The target is a bacterial DOMON-like domain-containing protein.

Target sequence: MTYSAALMPHPGTSCEAVRGIGARVSWTGDGGLAFTYLLKGNLAGVRIPPLRQSLRADRLWQHTCFEAFVAVKGGAAYREFNFAPSGEWAVYEFVNYRERAAAAAETLAPKLTVRSTRDSLELDAVINLDRLPAARPGARLKLALCAVIEEESGMLSYWALNHPPGQPDFHHPDAFALEMGPLDAVVVNESAMVKR

Starting nanobody, numbered sequentially along the chain: QVQLQESGGGLVQPGGSLRLSCAASGRTSSNANMGWFRQAPGKGREFVASILGVADMTDYTDSVKGRFTISRDNAKNTMYLQMNNLKPEDTATYYCARAQGVILPDDESYYDHWGQGTQVTVSS

A model of the two together, with the target as the first chain:
Amino acid sequence: MTYSAALMPHPGTSCEAVRGIGARVSWTGDGGLAFTYLLKGNLAGVRIPPLRQSLRADRLWQHTCFEAFVAVKGGAAYREFNFAPSGEWAVYEFVNYRERAAAAAETLAPKLTVRSTRDSLELDAVINLDRLPAARPGARLKLALCAVIEEESGMLSYWALNHPPGQPDFHHPDAFALEMGPLDAVVVNESAMVKR
Amino acid sequence: QVQLQESGGGLVQPGGSLRLSCAASGRTSSNANMGWFRQAPGKGREFVASILGVADMTDYTDSVKGRFTISRDNAKNTMYLQMNNLKPEDTATYYCARAQGVILPDDESYYDHWGQGTQVTVSS
Repeated sequence: MTYSAALMPHPGTSCEAVRGIGARVSWTGDGGLAFTYLLKGNLAGVRIPPLRQSLRADRLWQHTCFEAFVAVKGGAAYREFNFAPSGEWAVYEFVNYRERAAAAAETLAPKLTVRSTRDSLELDAVINLDRLPAARPGARLKLALCAVIEEESGMLSYWALNHPPGQPDFHHPDAFALEMGPLDAVVVNESAMVKR
Repeated sequence: QVQLQESGGGLVQPGGSLRLSCAASGRTSSNANMGWFRQAPGKGREFVASILGVADMTDYTDSVKGRFTISRDNAKNTMYLQMNNLKPEDTATYYCARAQGVILPDDESYYDHWGQGTQVTVSS
């Protein structure tokens, strides 16, 4: 079975072009995570980055972009994934709230698939959880699921499972409103040890 | 406070069709997640289908995939379950349910409001 949620627009932003955004997350059979984001609305009113090579790119959140944040429950560290409709992606490591890790994350590239129609955009992403900080057998994950939507006007709206008070802040601990787990020994061993 | 009322149940022959409705009243939201569960006599309540907010993301239990279709009309605050090719095993009381936030669709503990149920009987 698959966890599901509607993403909520931040009350300080609006987007007439988008009727709603749904998200799914589930375990893969090999200990990773699979995400689906479904945007419904008038896509002519949304700026959708054109398809490109599926390469790592920075600052994807300045445009229409889907995001996932993954942390071990009870820990301060987390990993941010950005998935653009172009097929471009980014992964960032944080040791604490908005504090970037000194070294770049060693992760496999997310696998992205994107489909669209006049009234819908679907993005599927498969990620690897190797070397997730503080991961252990029996640990649980906390996730934030988010989206930035750029309208044709250039205005941005911010969508999340939960919006803490104040300005949009996807990194806020209260935004991590989905709990999954527990981790099994296969996931933890692969991230810490050479496969046998 | 939200109130949910099912309708559209009845007696049908195997292979037949029914359309269930779930009308919501009171404080309603177009972003609420909705689901259908069913309970046969002497059995626990089991998940049938769910629909997620206004994005219309849907989930189904395996035994109904391809036969049942969940939908909603937000202007009428009404959710529907179109049931085709009905089988005796589909005989149950059908309940609609509502949830806010993240759900595991087949886990009834995520749903915070429930209807009173409507009977569907498929006689062989």

All structures and effects on binding described here are computed estimates that have not been tested by experiment.

## Mutant 1

Q: What does N31L + L52I + P105W + D106P do to the starting nanobody?

A: Predicted affinity is about the same. Binder Trp105 gains a backbone hydrogen bond and packing with target Thr2, but Leu31 and Pro106 give up contacts with target Met8 and Met1. Ile52 covers target Ser4, Ala5 and Ala6, as leucine did. Gains and losses may cancel, and the starting design remains the parent sequence.

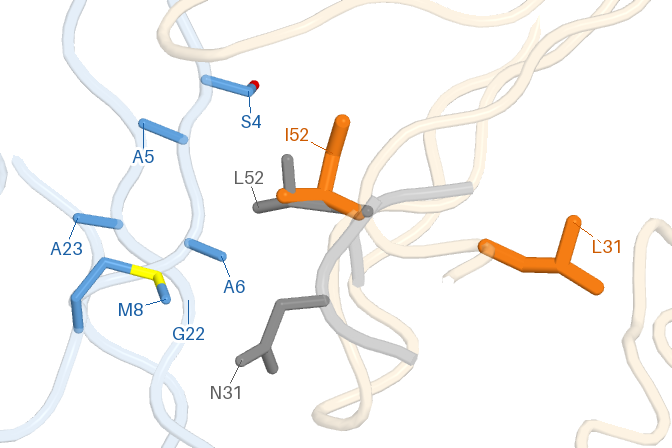
L52I and N31L near target Ser4 to Ala6 and Met8, with old side chains gray, new ones orange and target residues blue. Each close-up shows one of several predicted models, with close polar atoms joined by dashes; a bond that most other predictions lack is treated as absent in the text.

## Mutant 2

Q: How does T58N + G101S + L104E + D106E compare with the parent sequence?

A: It is a poorer predicted binder and is set aside. Binder Asn58 keeps the backbone hydrogen bond to target Arg24, and Ser101 only grazes the surface. In CDR3, Glu104 loses target Thr2, Glu106 loses Met1, and the unchanged Val102 loses Tyr3. Charge replacing leucine beside nonpolar side chains may contribute, though no substitution is tested alone.

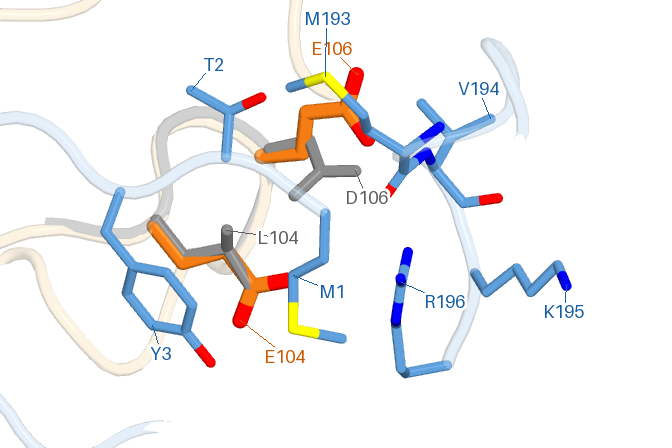
L104E and D106E with target Met1 to Tyr3 and Met193 to Arg196.

## Mutant 3

Q: What follows from G101R + V102T + L104P + P105R, all in CDR3?

A: The modelled interface deteriorates, so the parent sequence stays. Binder Arg101 hydrogen-bonds to the backbone of target Leu161, and Arg105 meets Thr2. However, Thr102 loses valine's packing against target Tyr3, Ala5, Leu161 and Leu178, while Pro104 retains Tyr3 but not Met1 or Thr2. The lost packing plausibly outweighs the additions.

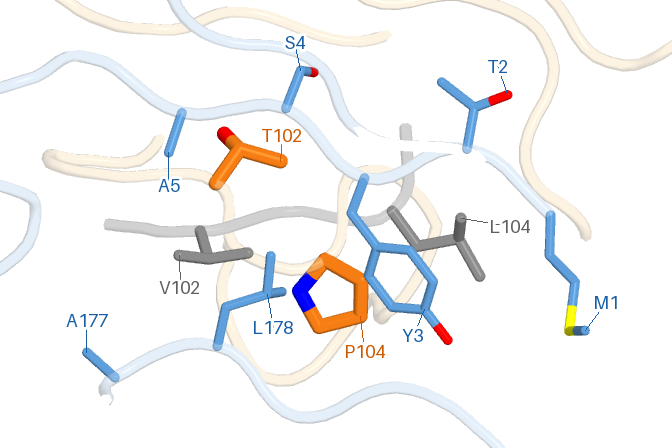
V102T and L104P with target Met1 to Ala5, Ala177 and Leu178.

## Mutant 4

Q: Does L52V + A55L + G101T + D106Y change predicted affinity?

A: Hardly, and the parent sequence is retained. Binder Leu55 extends alanine's contact with target Ile21 to Gly20 and Lys40, Asp56 forms a salt bridge with that lysine, and Thr101 pairs its backbone with target Ala6. Perhaps offsetting this, the shorter Val52 loses target Ser4, and Tyr106 merely brushes Met1.

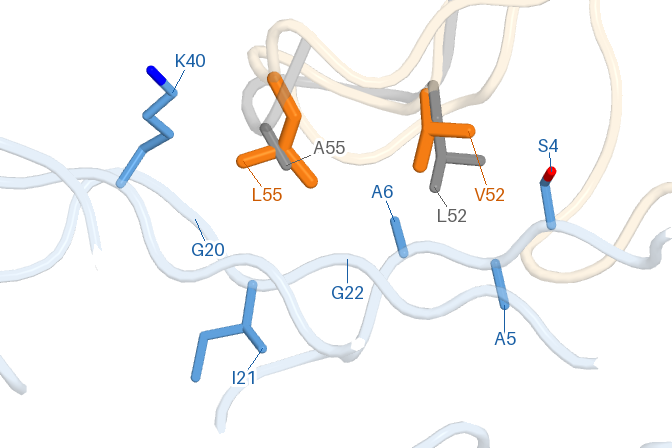
A55L and L52V with target Ser4 to Ala6, Gly20 to Gly22 and Lys40.

## Mutant 5

Q: What happens with I103D alone?

A: Predicted affinity decreases sharply, and the substitution is dropped. Binder Ile103 packs against target Ser4 and shares a backbone hydrogen bond with it. With aspartate, the nanobody cannot be placed reliably on the target. Aspartate is costly to bury and favors strand conformations poorly, either of which could disrupt this pairing.

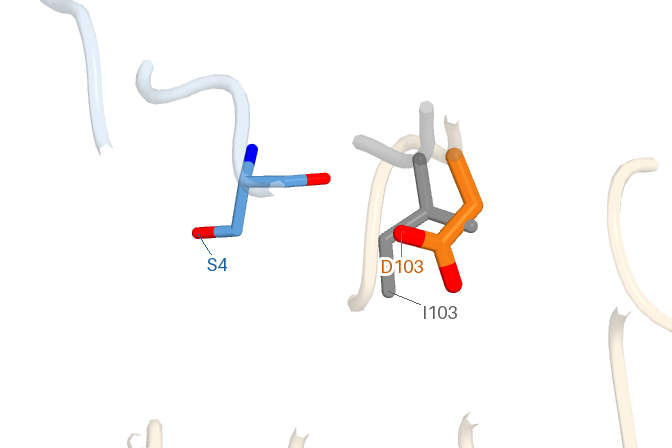
I103D beside target Ser4.

## Mutant 6

Q: How does M57S, in CDR2, fare?

A: It is a much poorer predicted binder and is discarded. Binder Met57 lies across target Gly22, Ala23, Arg24 and Leu38, while the serine mutant has no dependable modelled binding position. A long, flexible, nonpolar side chain probably anchors CDR2 on these strands, which small, polar serine cannot span.

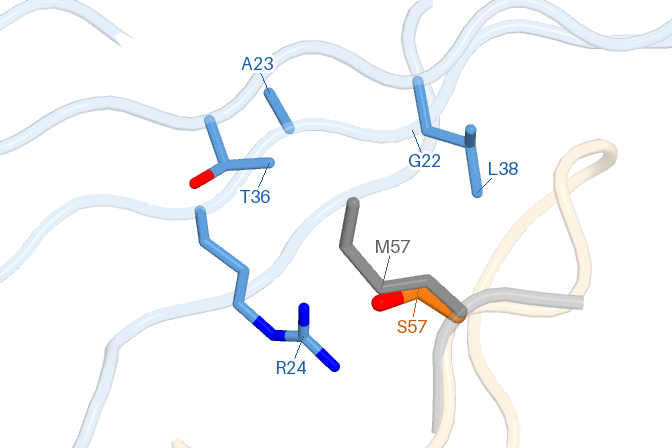
M57S laid onto the parent's pose, with target Gly22 to Arg24, Thr36 and Leu38.

## Mutant 7

Q: What is the effect of I103G?

A: Predicted affinity is lower, so isoleucine stays. Binder Gly103 preserves the backbone hydrogen bond to target Ser4 but has no side chain to pack there. Binder Pro105 now meets Ser4, while Val102 loses target Tyr3. The backbone bond alone seems insufficient, and glycine's flexibility may also loosen the loop.

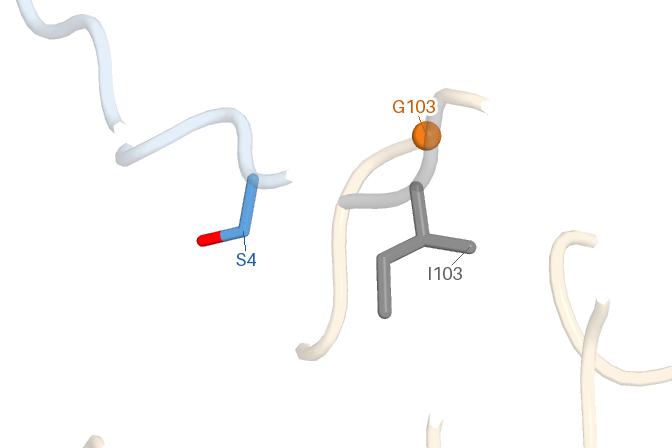
I103G beside target Ser4.

## Mutant 8

Q: Where does D59N + I103L leave the design?

A: Predicted affinity is essentially unchanged, and neither substitution is kept. Neutral binder Asn59 gives up the salt bridge to target Arg24, and Leu52 loses target Ala5. Leu103 holds the backbone bond to target Ser4 without isoleucine's packing. The salt bridge appears dispensable here, and comparison with aspartate and glycine suggests that binder position 103 prefers a sizable hydrophobic residue.

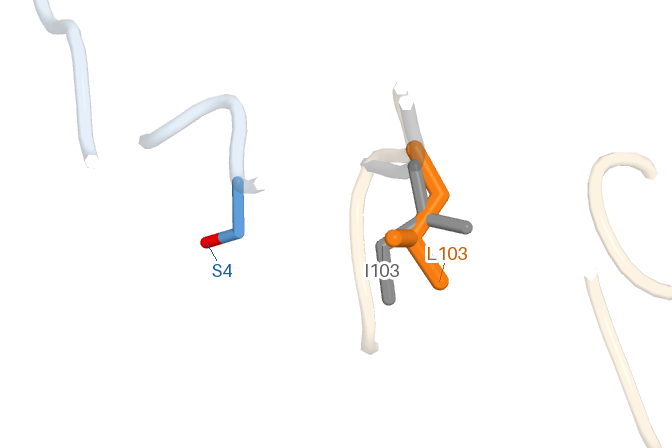
I103L beside target Ser4.

## Mutant 9

Q: What does V102F do to the modelled interface?

A: It deteriorates, and the parent sequence stands. Binder Val102 sits among target Tyr3, Ala5, Leu161 and Leu178. Phenylalanine keeps Ala5 and Leu178 and reaches Ala177, but loses Tyr3 and Leu161. The ring is probably too bulky to settle where valine does.

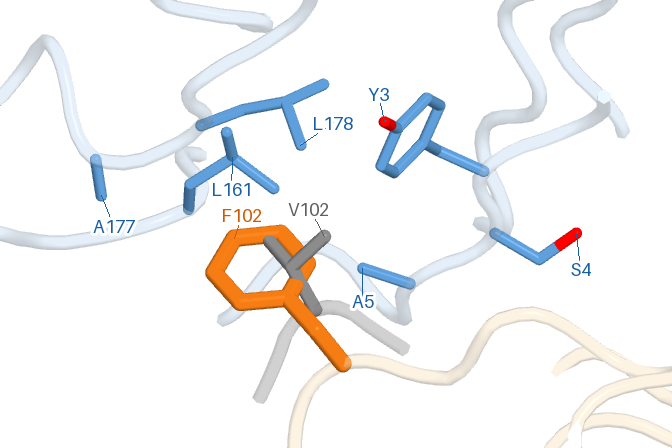
V102F with target Tyr3 to Ala5, Leu161, Ala177 and Leu178.

## Mutant 10

Q: How does P105S affect predicted affinity?

A: It increases, and this mutant becomes the parent sequence. Binder Pro105 only skimmed target Thr2 and Ser4, whereas serine packs against Tyr3. Binder Val102 leaves target Tyr3, Ala5 and Leu178, pairing its backbone with Ala6 and touching Met8, while Ile103 takes over Leu178. Removing proline's rigid ring probably lets CDR3 shift along the target's first strand.

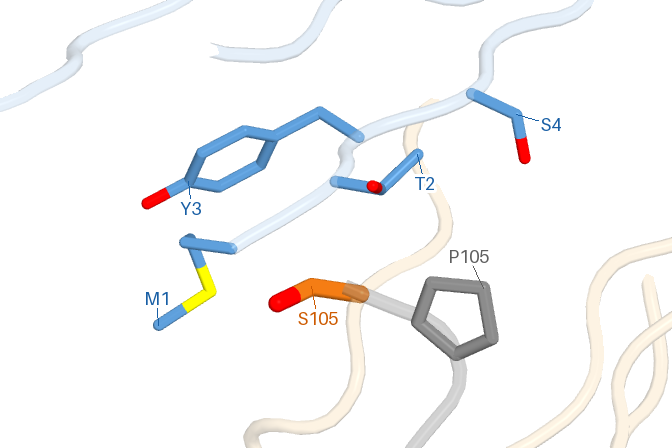
P105S with target Met1 to Ser4.

## Mutant 11

Q: What comes of adding V102N + L104V to the parent sequence carrying Ser105?

A: Predicted affinity is higher, and both substitutions are carried forward. Binder Asn102 keeps the backbone pairing with target Ala6 and adds hydrogen bonds to the backbones of Ala6 and Leu161, something valine's side chain cannot do. Val104 retains leucine's backbone bond to target Ser4 and now packs there too, consistent with valine's preference for strands. Either or both could be responsible.

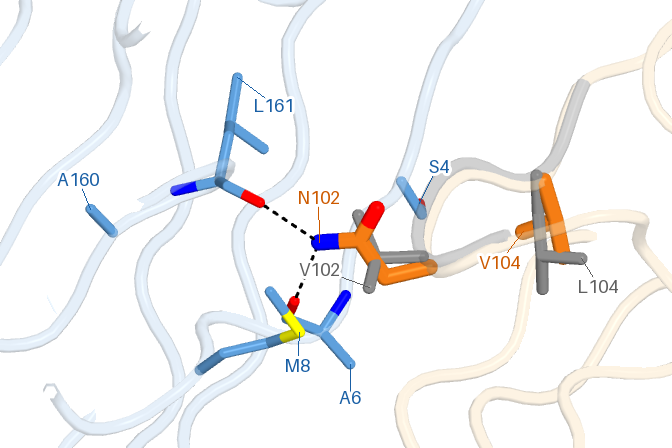
V102N and L104V with target Ser4, Ala6, Met8, Ala160 and Leu161.

## Mutant 12

Q: What results from N33L, in CDR1?

A: The mutant is a poorer predicted binder and is not kept. Both asparagine and leucine make only glancing contact with target Ala6. Binder Leu52, Ile103 and Asp107 even gain packing, on target Ala6, Tyr3 and Met1 respectively, so the contacts do not explain the decline.

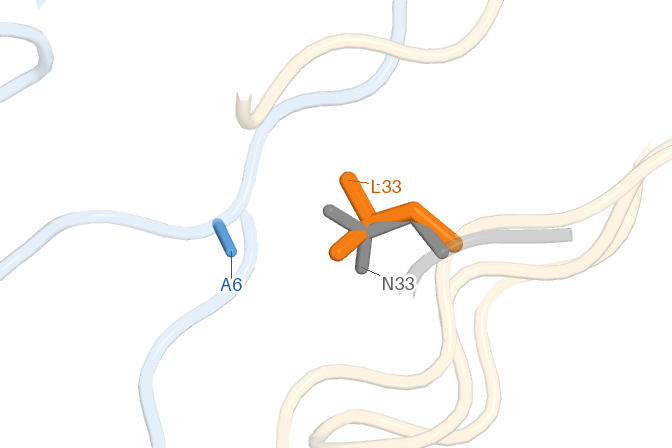
N33L beside target Ala6.

## Mutant 13

Q: How does the parent sequence respond to L52I + V54S + Q100K + D106E?

A: The modelled interface improves, making this the new parent sequence. Binder Ile52 adds target Ala6 to leucine's contacts with Ser4 and Ala5, and the longer Glu106 packs against Met1, which aspartate only grazed. Ser54 trades valine's packing on target Gly20 for light contacts nearby, and position 100 still has no lasting contact. Fuller coverage of the target's N-terminal stretch may help, but no single substitution can be credited.

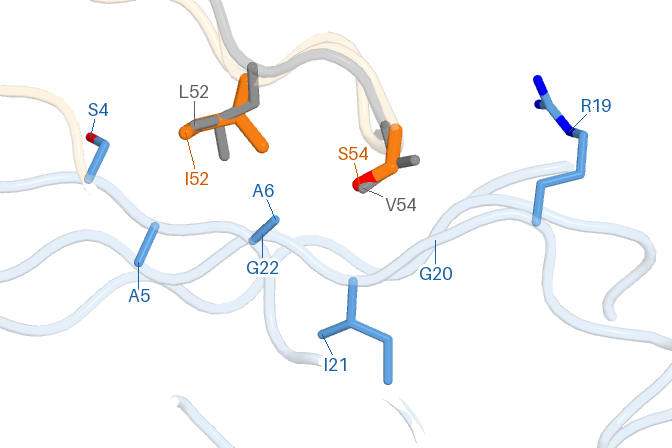
L52I and V54S with target Ser4 to Ala6 and Arg19 to Gly22.

## Mutant 14

Q: What is the outcome of N33L + I52L?

A: Predicted affinity decreases, and the parent sequence is kept. Binder Leu33 now packs against target Ala6, while Leu52 withdraws from it, and Asp56 gains contact with target Lys40. Since N33L was unfavorable by itself, the decline cannot be assigned to the return of Leu52.

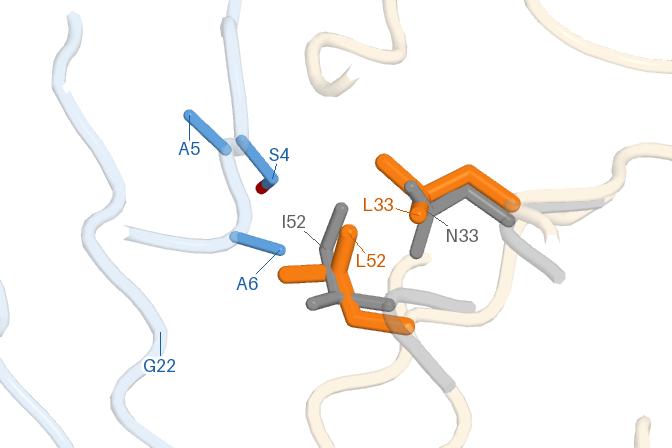
I52L and N33L with target Ser4 to Ala6 and Gly22.

## Mutant 15

Q: Does S54R alter the picture?

A: Predicted affinity stays about level, so serine remains. Binder Arg54 replaces serine's light contacts with packing and a backbone hydrogen bond to target Arg19. Binder Ala55 gains target Gly20 and Lys40, and Ile103 gains Ala5, but Ile52 loses Ser4. That loss, or the added positive charge near Arg19, may offset the gains.

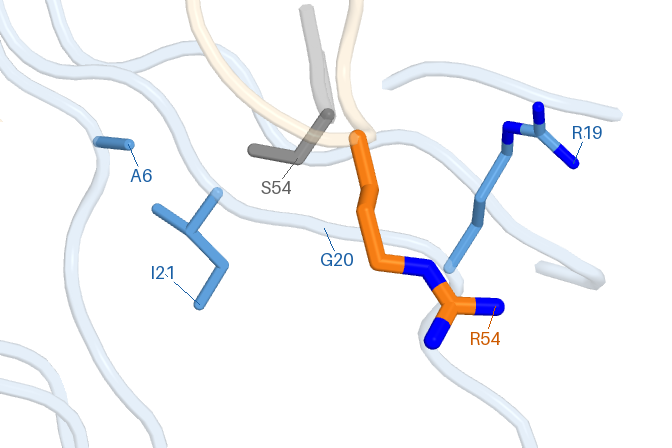
S54R with target Ala6 and Arg19 to Ile21.

## The resulting design

The best design is mutant 13, a far better predicted binder than the start, with a confidently modelled interface. It carries L52I + V54S + Q100K + V102N + L104V + P105S + D106E.

Final sequence: QVQLQESGGGLVQPGGSLRLSCAASGRTSSNANMGWFRQAPGKGREFVASIIGSADMTDYTDSVKGRFTISRDNAKNTMYLQMNNLKPEDTATYYCARAKGNIVSEDESYYDHWGQGTQVTVSS

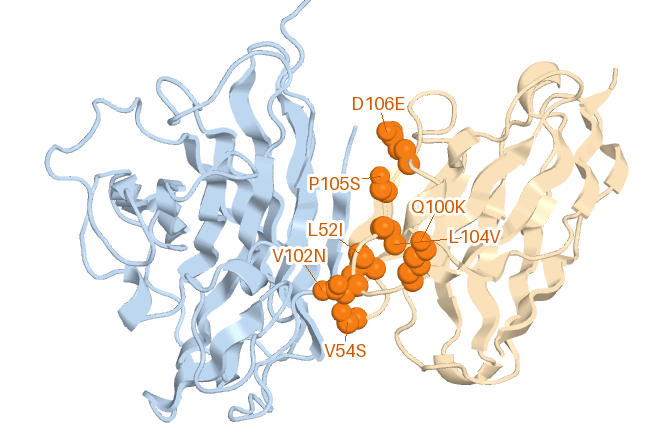
The whole final complex, with the target pale blue, the binder pale orange and side chains that differ from the start as orange spheres.

The predictions favor a CDR3 that pairs with the target's first strand. Binder Asn102 bonds to the backbones of target Ala6 and Leu161, hydrophobic Ile103 rests on Leu178, and strand-forming Val104 pairs with Ser4. Serine suits binder position 105 better than proline, packing against target Tyr3.

In CDR2, they favor long, nonpolar Met57 over target Gly22 to Arg24, Thr36 and Leu38, with aliphatic Ile52 along Ser4 to Ala6. Binder Thr58 and Asp59 engage target Arg24, although the salt bridge seems optional, and position 54 accepts serine or arginine.

Above all, the predictions argue against serine at binder position 57 and aspartate at 103. Glycine at 103 and phenylalanine at 102, both tried before CDR3 shifted, are also disfavored, as is leucine at 33.